# Shaping a minibinder for the UPF0102 protein SY88_06555

A protein surface that mixes charged, polar and hydrophobic groups sets a binder two tasks: to bury nonpolar area, and to find partners for the polar groups it takes away from water. Here that surface belonged to the bacterial UPF0102 protein SY88_06555, and the binder was a 92-residue helical miniprotein. All structures and binding effects below were computed, and none was measured.

Target sequence: MTNKRQELGRKGEEIAASHLLKLGYRIIERNFRCRLGEIDMVAEEAGELVFVEVRTRSSHVFGLPEESVGWDKQARLRRLAQYYLISHRQSQCRCRFDVVSVTMDAQTGKKQVKVIKDAF

Starting binder: MKKEKKIERMEEILIDIILLLAQIASEKEDEERYNIVAELFFQVVEYGDDIKILEELAKKVAKIILKFADDYDDGEAKERMEELLKEIKELQ

Structure prediction before any mutation:
């Protein structure tokens, strides 16, 4: 059973994953979850462990550029990343946070993907 | 501050202290202490919405900080431990 919101998020993550692979990322894990929340993707690129936040919109109307990750969510993602590092015994790895913005235009079928490396 | 915000603040501070202890144990290549601290981290994550459990975990962390200070007697580690002791006392 699928609803439109879940399907949009799933499609956005698939588009993001395909785009990151094209850019040379290696995807290690998707949808890491624990009590503190979730990480959309864990990847490796250029010798760094990368925690990826995927932002998906379906819009053909005015896009607002206010898609930054707020302070509270940044702090939670950092704790989630540390939980991941400890769980996988990788506490000494260099890591960073990337944001992938996916916009899908239902009218034209066009997809826009923007990767913001080291976003926070 | 509301009760839910106080619990979240206490949890966040405790997690930050535990993560620093894990970093210190990793720097010292002390696998035994790293595993002890990792277990405390998992307990905070699992039970971090219960204030009574968080208070008990804070007491355990304080004891571990004191033991780290005894065992890792270098100036930088000692200063870091003294700062952590101040933070844990603020959790009341």
């Amino acid at each position: 059973m699928t609803n439109k919101r879940q399907e949009l998020g799933r499609k956005g993550e698939e588009i993001a994953a395909s785009h990151l692979l094209k850019l040379g990322y290696r995807i290690i894990e998707r949808n890491f979850r624990c009590r503190l929340g979730e990480i959309d993707m864990v990847a490796e690129e250029a010798g760094e462990l990368v925690f990826v936040e995927v932002r998906t919109r379906s819009s053909h109307v005015f896009g607002l550029p206010e898609e930054s990750v707020g302070w509270d969510k940044q702090a939670r993602l950092r704790r989630l990343a540390q939980y991941y590092l400890i769980s996988h015994r990788q506490s000494q790895c260099r890591c960073r946070f990337d944001v992938v913005s996916v916009t899908m235009d239902a009218q034209t079928g066009k997809k826009q993907v923007k990767v913001i490396k080291d976003a926070f | 501050m509301k009760k839910e915000k106080k619990i979240e603040r206490m949890e966040e501070i405790l997690i930050d202290i535990i993560l620093l202890l894990a970093q210190i144990a990793s720097e010292k290549e002390d696998e035994e202490r790293y595993n002890i601290v990792a277990e405390l981290f998992f307990q905070v994550v699992e039970y971090g919405d219960d204030i009574k459990i968080l208070e008990e975990l804070a007491k355990k962390v304080a004891k571990i900080i004191l033991k780290f200070a005894d065992d890792y007697d270098d100036g930088e580690a000692k200063e870091r431990m003294e700062e952590l002791l101040k933070e844990i006392k603020e959790l009341q």

A script chose the substitutions. Each mutant was built on the best design so far, the incumbent, and compared with it.

## E to L at position 46

The first mutant changed E to L at position 46, in the binder's second helix. The starting design had no reliable placement on the target, so E46 had no assignable partner.

The mutant was predicted to come out behind the starting design and was dropped. It also lacked a dependable binding mode, leaving no contacts to explain the decline.

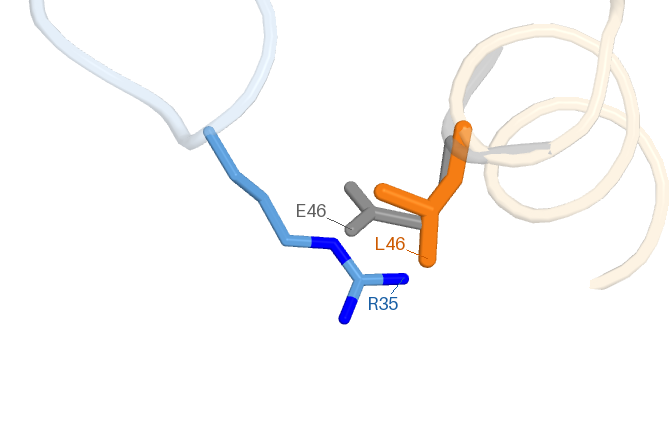
E to L at position 46 near target R35, with the old side chain in gray, the new one in orange and target residues in blue. Only one of the repeated predictions is pictured each time, with dashes for its possible hydrogen bonds; the text follows the consensus of the predictions, so the two can differ.

## E to Q at position 11, Y to F at 34, F to Y at 42, V to A at 45

One substitution lay in helix 1 and three in helix 2, none at a residue with known contacts.

With these applied, predicted binding went down, and the starting design stayed. The model still could not place the binder with confidence, so the cause remained unclear.

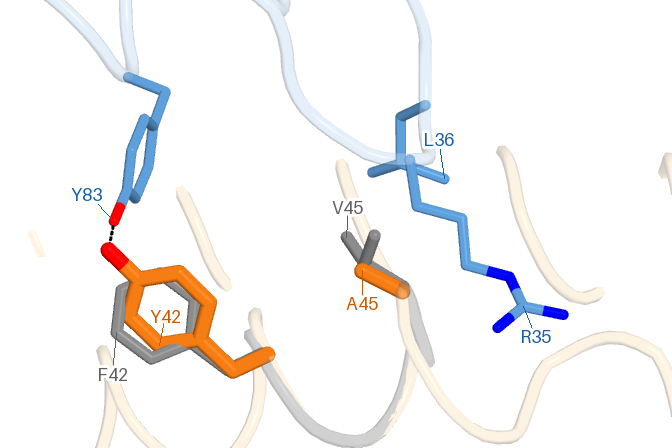
V to A at position 45 and F to Y at 42, with target R35, L36 and Y83.

## L to F at position 19

This mutant exchanged an aliphatic side chain in helix 1 for an aromatic one. L19 had no established partner.

The predicted direction for binding was sharply upward, and the mutant became the incumbent. A well-defined complex appeared, with F19 lying against target Q82, L85, I86 and S91. The broad, rigid ring probably covered this partly hydrophobic patch better than leucine could, anchoring the helix. As the only substitution, it could take the credit.

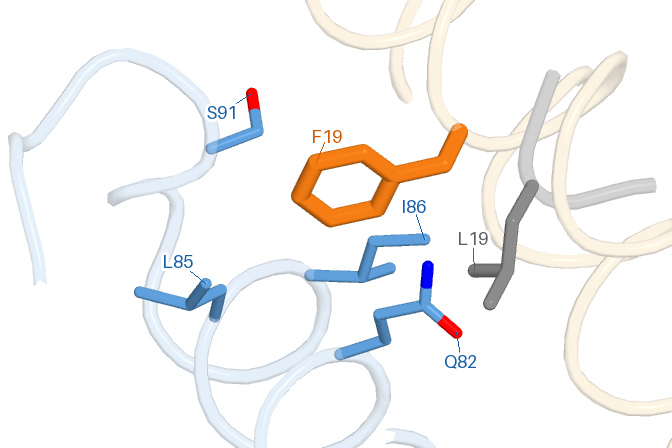
L to F at position 19, with target Q82, L85, I86 and S91.

## F to Q at position 19, Q to N at 23, F to I at 42, V to D at 45

Besides F19, this set replaced Q23, which touched target S91 and hydrogen-bonded to its backbone, and F42, which rested on target Y83, I86 and S87. V45 had met target L36 and Y83 and made a backbone hydrogen bond with R35.

The mutant was expected to fall far behind the incumbent and was discarded. No credible complex remained. Removing two rings and putting a charge in a nonpolar contact plausibly undermined the interface, though the individual costs could not be separated.

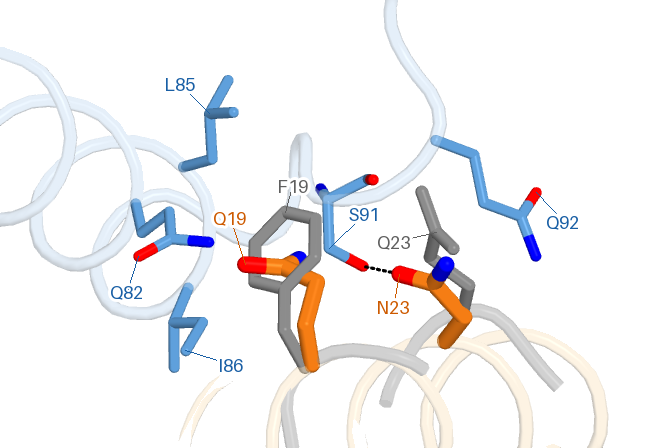
F to Q at position 19 and Q to N at 23, with target Q82, L85, I86, S91 and Q92.

## K to S at position 2, I to L at 15, N to D at 35, E to A at 39

Binder I15 leaned on target R79, and binder N35 hydrogen-bonded to target R89. K2, in a loop, and E39, in helix 2, had no persistent partners.

Modelled binding went up, and all four substitutions were carried forward. L15 still met R79, D35 formed a salt bridge with R89, and binder E12 gained a backbone hydrogen bond with R79. S2 and A39 made no lasting contact. Pairing a carboxylate with arginine was a plausible source of the gain, but this mutant did not isolate it.

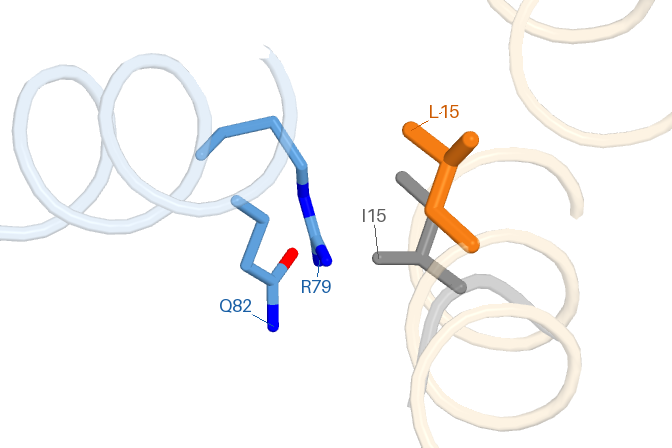
I to L at position 15, with target R79 and Q82.

## A to Y at position 22, Q to T at 23, Y to M at 34, F to I at 41

Binder A22 sat against target I86, while Q23 engaged S91 and Q92. Y34 hydrogen-bonded to the backbone of target I86 and touched R89, and F41 spanned Q82, Y83 and I86.

The computed direction was steeply downward, so the incumbent stayed. T23 and M34 held no steady contacts, I41 no longer reached Q82, and Y22 still touched I86. F19 slid from L85 and S91 toward R79. Threonine was probably too short to replace glutamine, methionine had no hydroxyl to offer, and the bulk of Y22 may have displaced the helix.

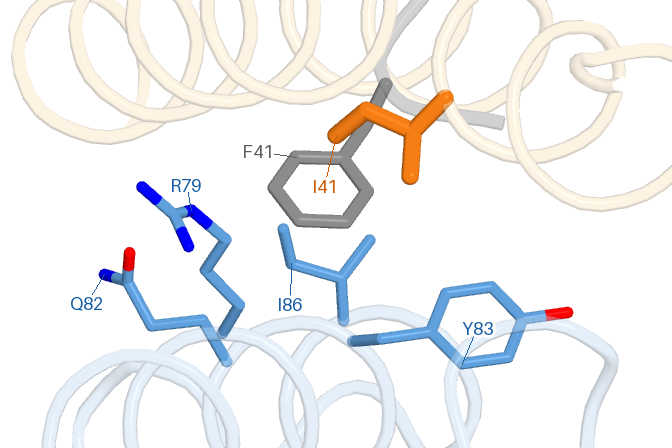
F to I at position 41, with target R79, Q82, Y83 and I86.

## E to D at position 12, S to G at 26, E to N at 31, E to K at 56

Binder E12 held target R79 through a salt bridge and a backbone hydrogen bond, and S26 touched target Q92. E31 in helix 2 and E56 in helix 3 had no regular partners.

This mutant was predicted to come out ahead and became the incumbent. D12 kept both links to R79, N31 hydrogen-bonded to R89, and A22 gained a backbone hydrogen bond with S91. G26 only grazed Q92, and K56 stayed off the target. Glycine may have let the target loop settle closer, although any of the four could have contributed.

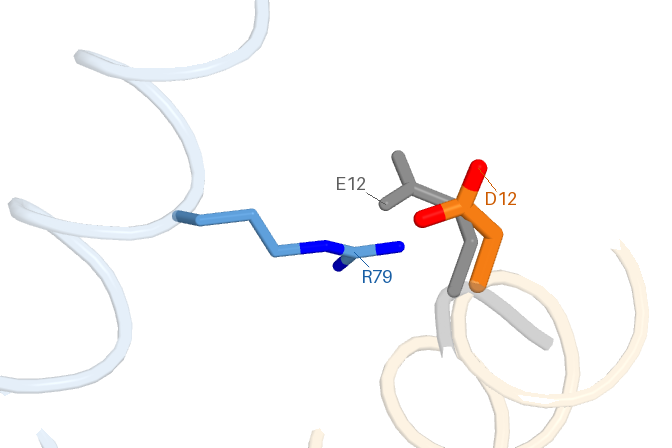
E to D at position 12, with target R79.

## D to S at position 16

Binder D16, in helix 1, formed a second salt bridge with target R79.

With serine there, predicted binding stayed about flat, and D16 was retained. S16 hydrogen-bonded to R79, while the salt bridge between binder E46 and target R35 disappeared. A neutral partner seemed sufficient here, perhaps because D12 already supplied a countercharge.

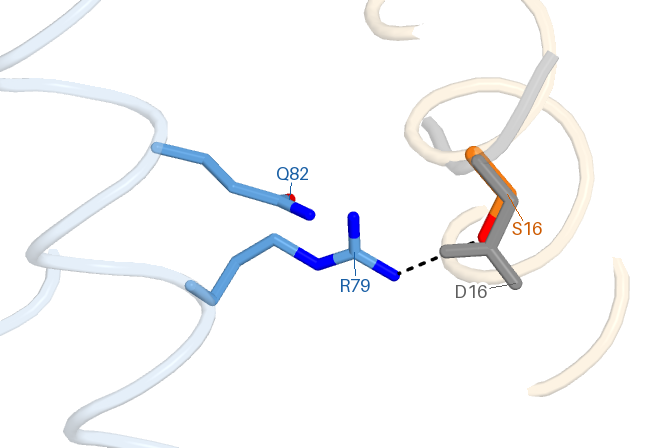
D to S at position 16, with target R79 and Q82.

## L to F at position 15, F to W at 19, A to V at 22, F to R at 41

Binder L15 lay on target R79, and F19 covered Q82, L85, I86 and S91. A22 met I86 and S91, and F41 met Q82, Y83 and I86.

Predicted binding moved strongly downward, and the mutant was rejected. It had no convincing docked position. Three larger side chains on one helix face may have overfilled the interface, while R41 brought a charge to a largely hydrophobic contact. Tryptophan alone could not be blamed.

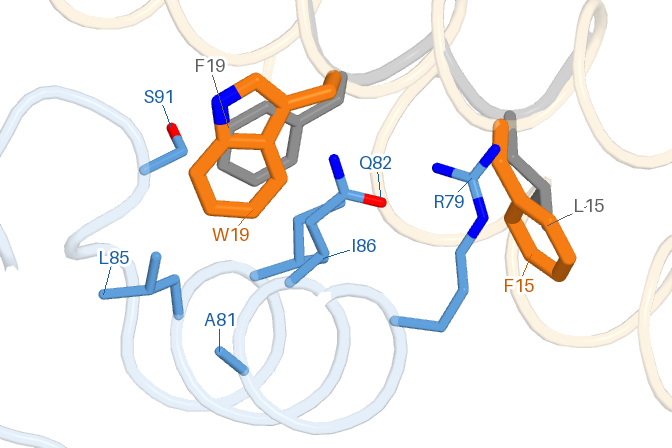
F to W at position 19 and L to F at 15, with target R79, A81, Q82, L85, I86 and S91.

## G to Q at position 26, N to Q at 31, Y to M at 34, V to W at 45

Binder G26 brushed target Q92, and N31 hydrogen-bonded to R89. Y34 touched I86 and R89 and bonded to the I86 backbone, while V45 rested on L36 and Y83.

The mutant was expected to trail the incumbent by a wide margin and was set aside. Its placement on the target became uncertain. Tryptophan may have been too large for the space valine filled. Both mutants carrying M34 had fared badly, which suggested a role for tyrosine without proving it.

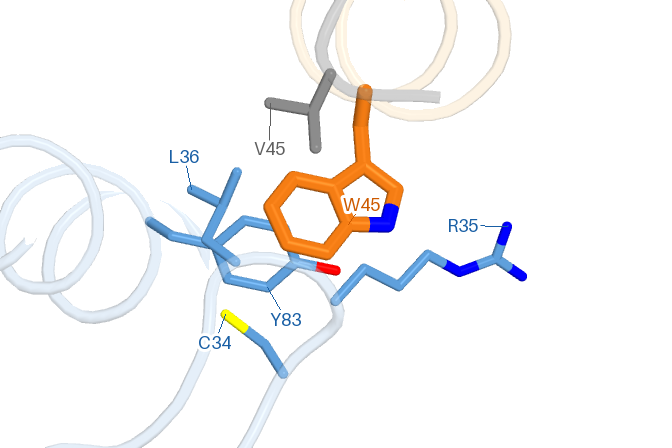
V to W at position 45, with target C34, R35, L36 and Y83.

## L to V at position 15, E to D at 27, V to T at 45, E to R at 46

Binder L15 contacted target R79, and E27 skimmed Q92. V45 lay on L36 and Y83, and E46 formed a salt bridge with R35.

Computed binding went down, leaving the incumbent in place. V15 and D27 kept their predecessors' contacts. T45 retained L36 and made a backbone hydrogen bond with R35 but lost Y83, and R46 hardly reached R35. Like charges in place of an ion pair, together with a more polar residue at 45, offered a likely explanation.

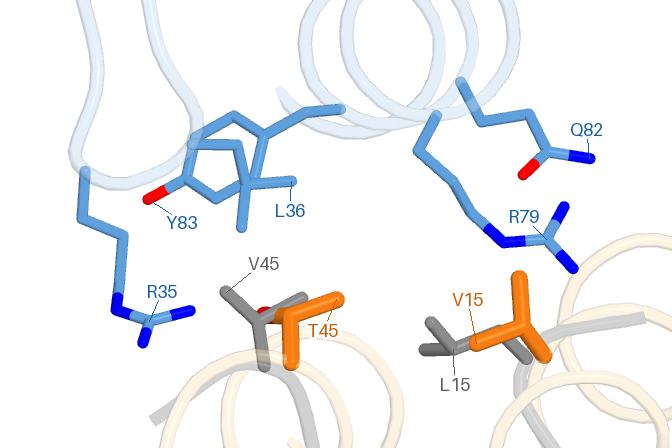
V to T at position 45 and L to V at 15, with target R35, L36, R79, Q82 and Y83.

## D to W at position 12, F to L at 19, A to L at 22, N to Q at 31

Binder D12 paired with target R79, and N31 with R89. F19 and A22 both met I86 and S91, with the ring also covering Q82 and L85.

The modelled direction was far downward, and nothing was kept. The binder shifted: W12 lay on R79 without a salt bridge, L19 reached only Q82, L22 scarcely met Q82 and I86, and Q31 had no partner. Q23 and Y34 lost their hydrogen bonds to the target backbone. New links, including binder E11 to target R35, did not compensate. Leucine again appeared a poor anchor at 19, and crowding at 22 may have added to the loss.

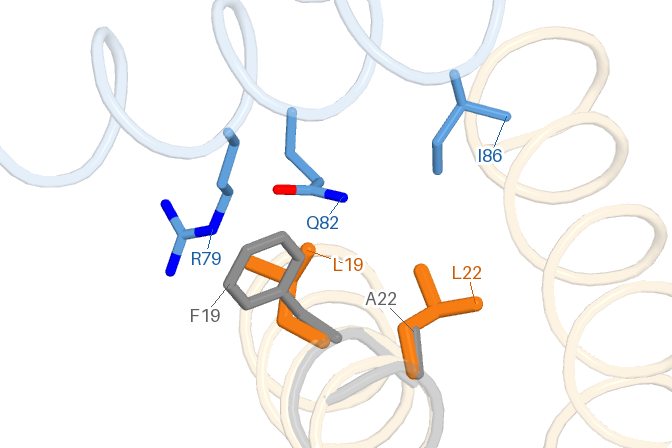
F to L at position 19 and A to L at 22, with target R79, Q82 and I86.

## E to Q at position 27

Binder E27, in helix 1, made only glancing contact with target Q92.

The mutant was predicted to finish roughly level with the incumbent, which stayed. Q27 touched Q92 just as lightly, so charge at this edge seemed to matter little.

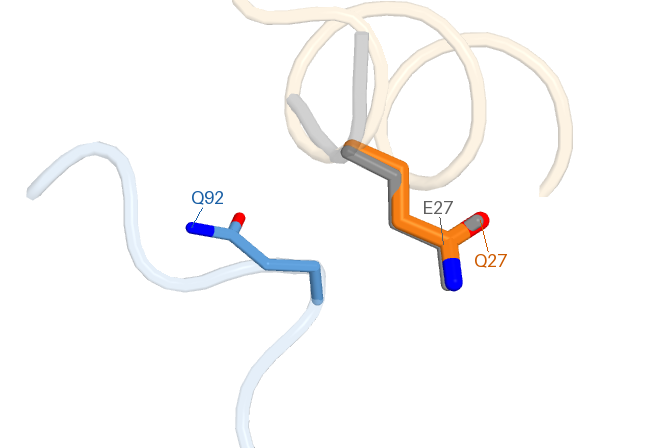
E to Q at position 27, with target Q92.

## K to R at position 6

Binder K6, early in helix 1, had no stable target contact.

Expected binding was essentially unchanged, and lysine remained. R6 found no partner either, as might be anticipated for a conservative exchange outside the interface.

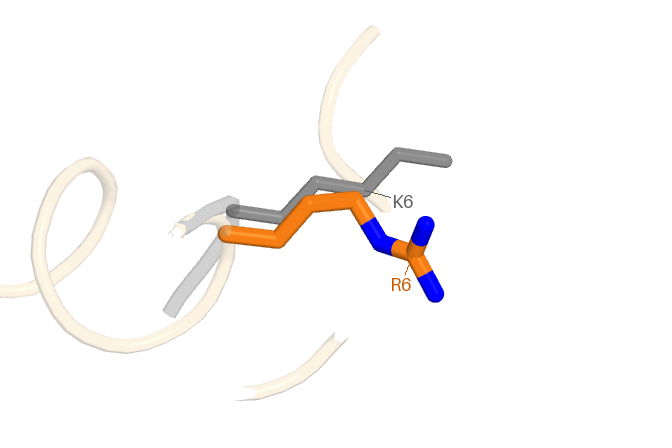
K to R at position 6, with no target residue close enough to draw.

## N to E at position 31, D to N at 35, A to S at 39, K to L at 78

Binder N31 and D35 both engaged target R89, by a hydrogen bond and a salt bridge respectively. A39 and K78, the latter in helix 4, had no consistent partners.

Predicted binding showed no clear direction, and the incumbent held. N35 hydrogen-bonded to R89, E31 barely reached it, and S39 and L78 stayed free of the target. The salt bridge at 35 thus looked replaceable in this setting, arguing against crediting it alone for the earlier gain.

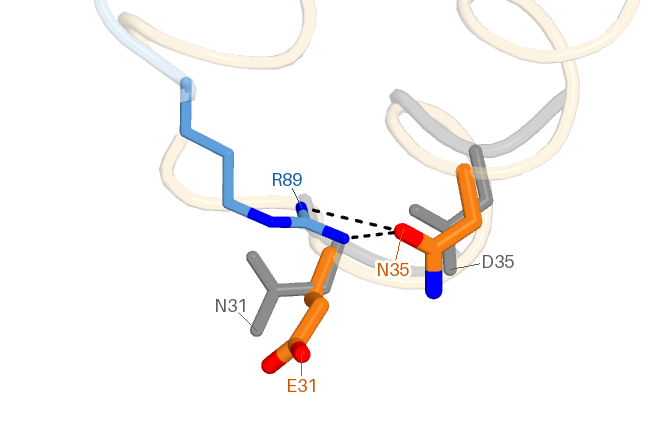
D to N at position 35 and N to E at 31, with target R89.

## E to K at position 32

This substitution reversed a charge in helix 2, where E32 made no sustained target contact.

The mutant was computed to come out about even and was not adopted. K32 had no partner, and the neighbouring N31 lost its hydrogen bond to target R89, apparently at little cost.

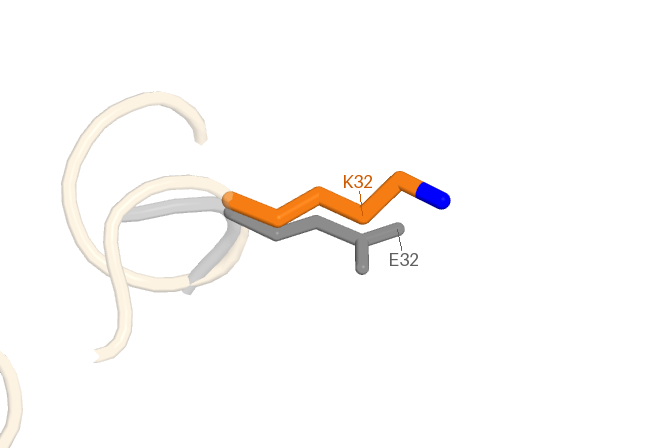
E to K at position 32, with no target residue close enough to draw.

## The resulting design

The best design combined L to F at position 19 with two later sets: S2, L15, D35 and A39, followed by D12, G26, N31 and K56. It had a confidently modelled interface and was predicted to bind far better than the start.

Final binder: MSKEKKIERMEDILLDIIFLLAQIAGEKEDNERYDIVAALFFQVVEYGDDIKILEKLAKKVAKIILKFADDYDDGEAKERMEELLKEIKELQ

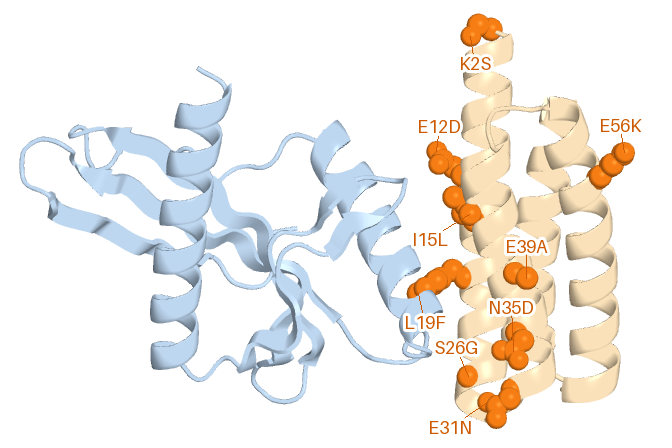
The whole final complex, with the target in pale blue, the binder in pale orange and the side chains that differ from the start as orange spheres.

## What this target wanted from a binder

The predictions favored an aromatic core around the target helix carrying Q82, Y83, L85 and I86. The firmest evidence was for phenylalanine at binder position 19. F41 and F42 extended that core, with small A22 beside I86 and compact, nonpolar V45 against L36 and Y83. Q23 and Y34 had the reach and donor groups to bond to the target backbone at S91 and I86. Support for these other positions came only from combined substitutions.

At the rim, the favored design met arginines with acidic or neutral polar side chains: D12 and D16 at target R79, alongside nonpolar L15; N31 and D35 at R89; and E46 at R35. Neutral hydrogen-bonding residues were tolerated at 16 and 35, and the exchanges tried alone at 6, 27 and 32 made little difference.

The predictions disfavored combinations that removed the core rings, put charges at 41 or 45, enlarged 22, placed tryptophan at 19 or 45, gave up the backbone hydrogen bonds, or set a positive charge opposite target R35.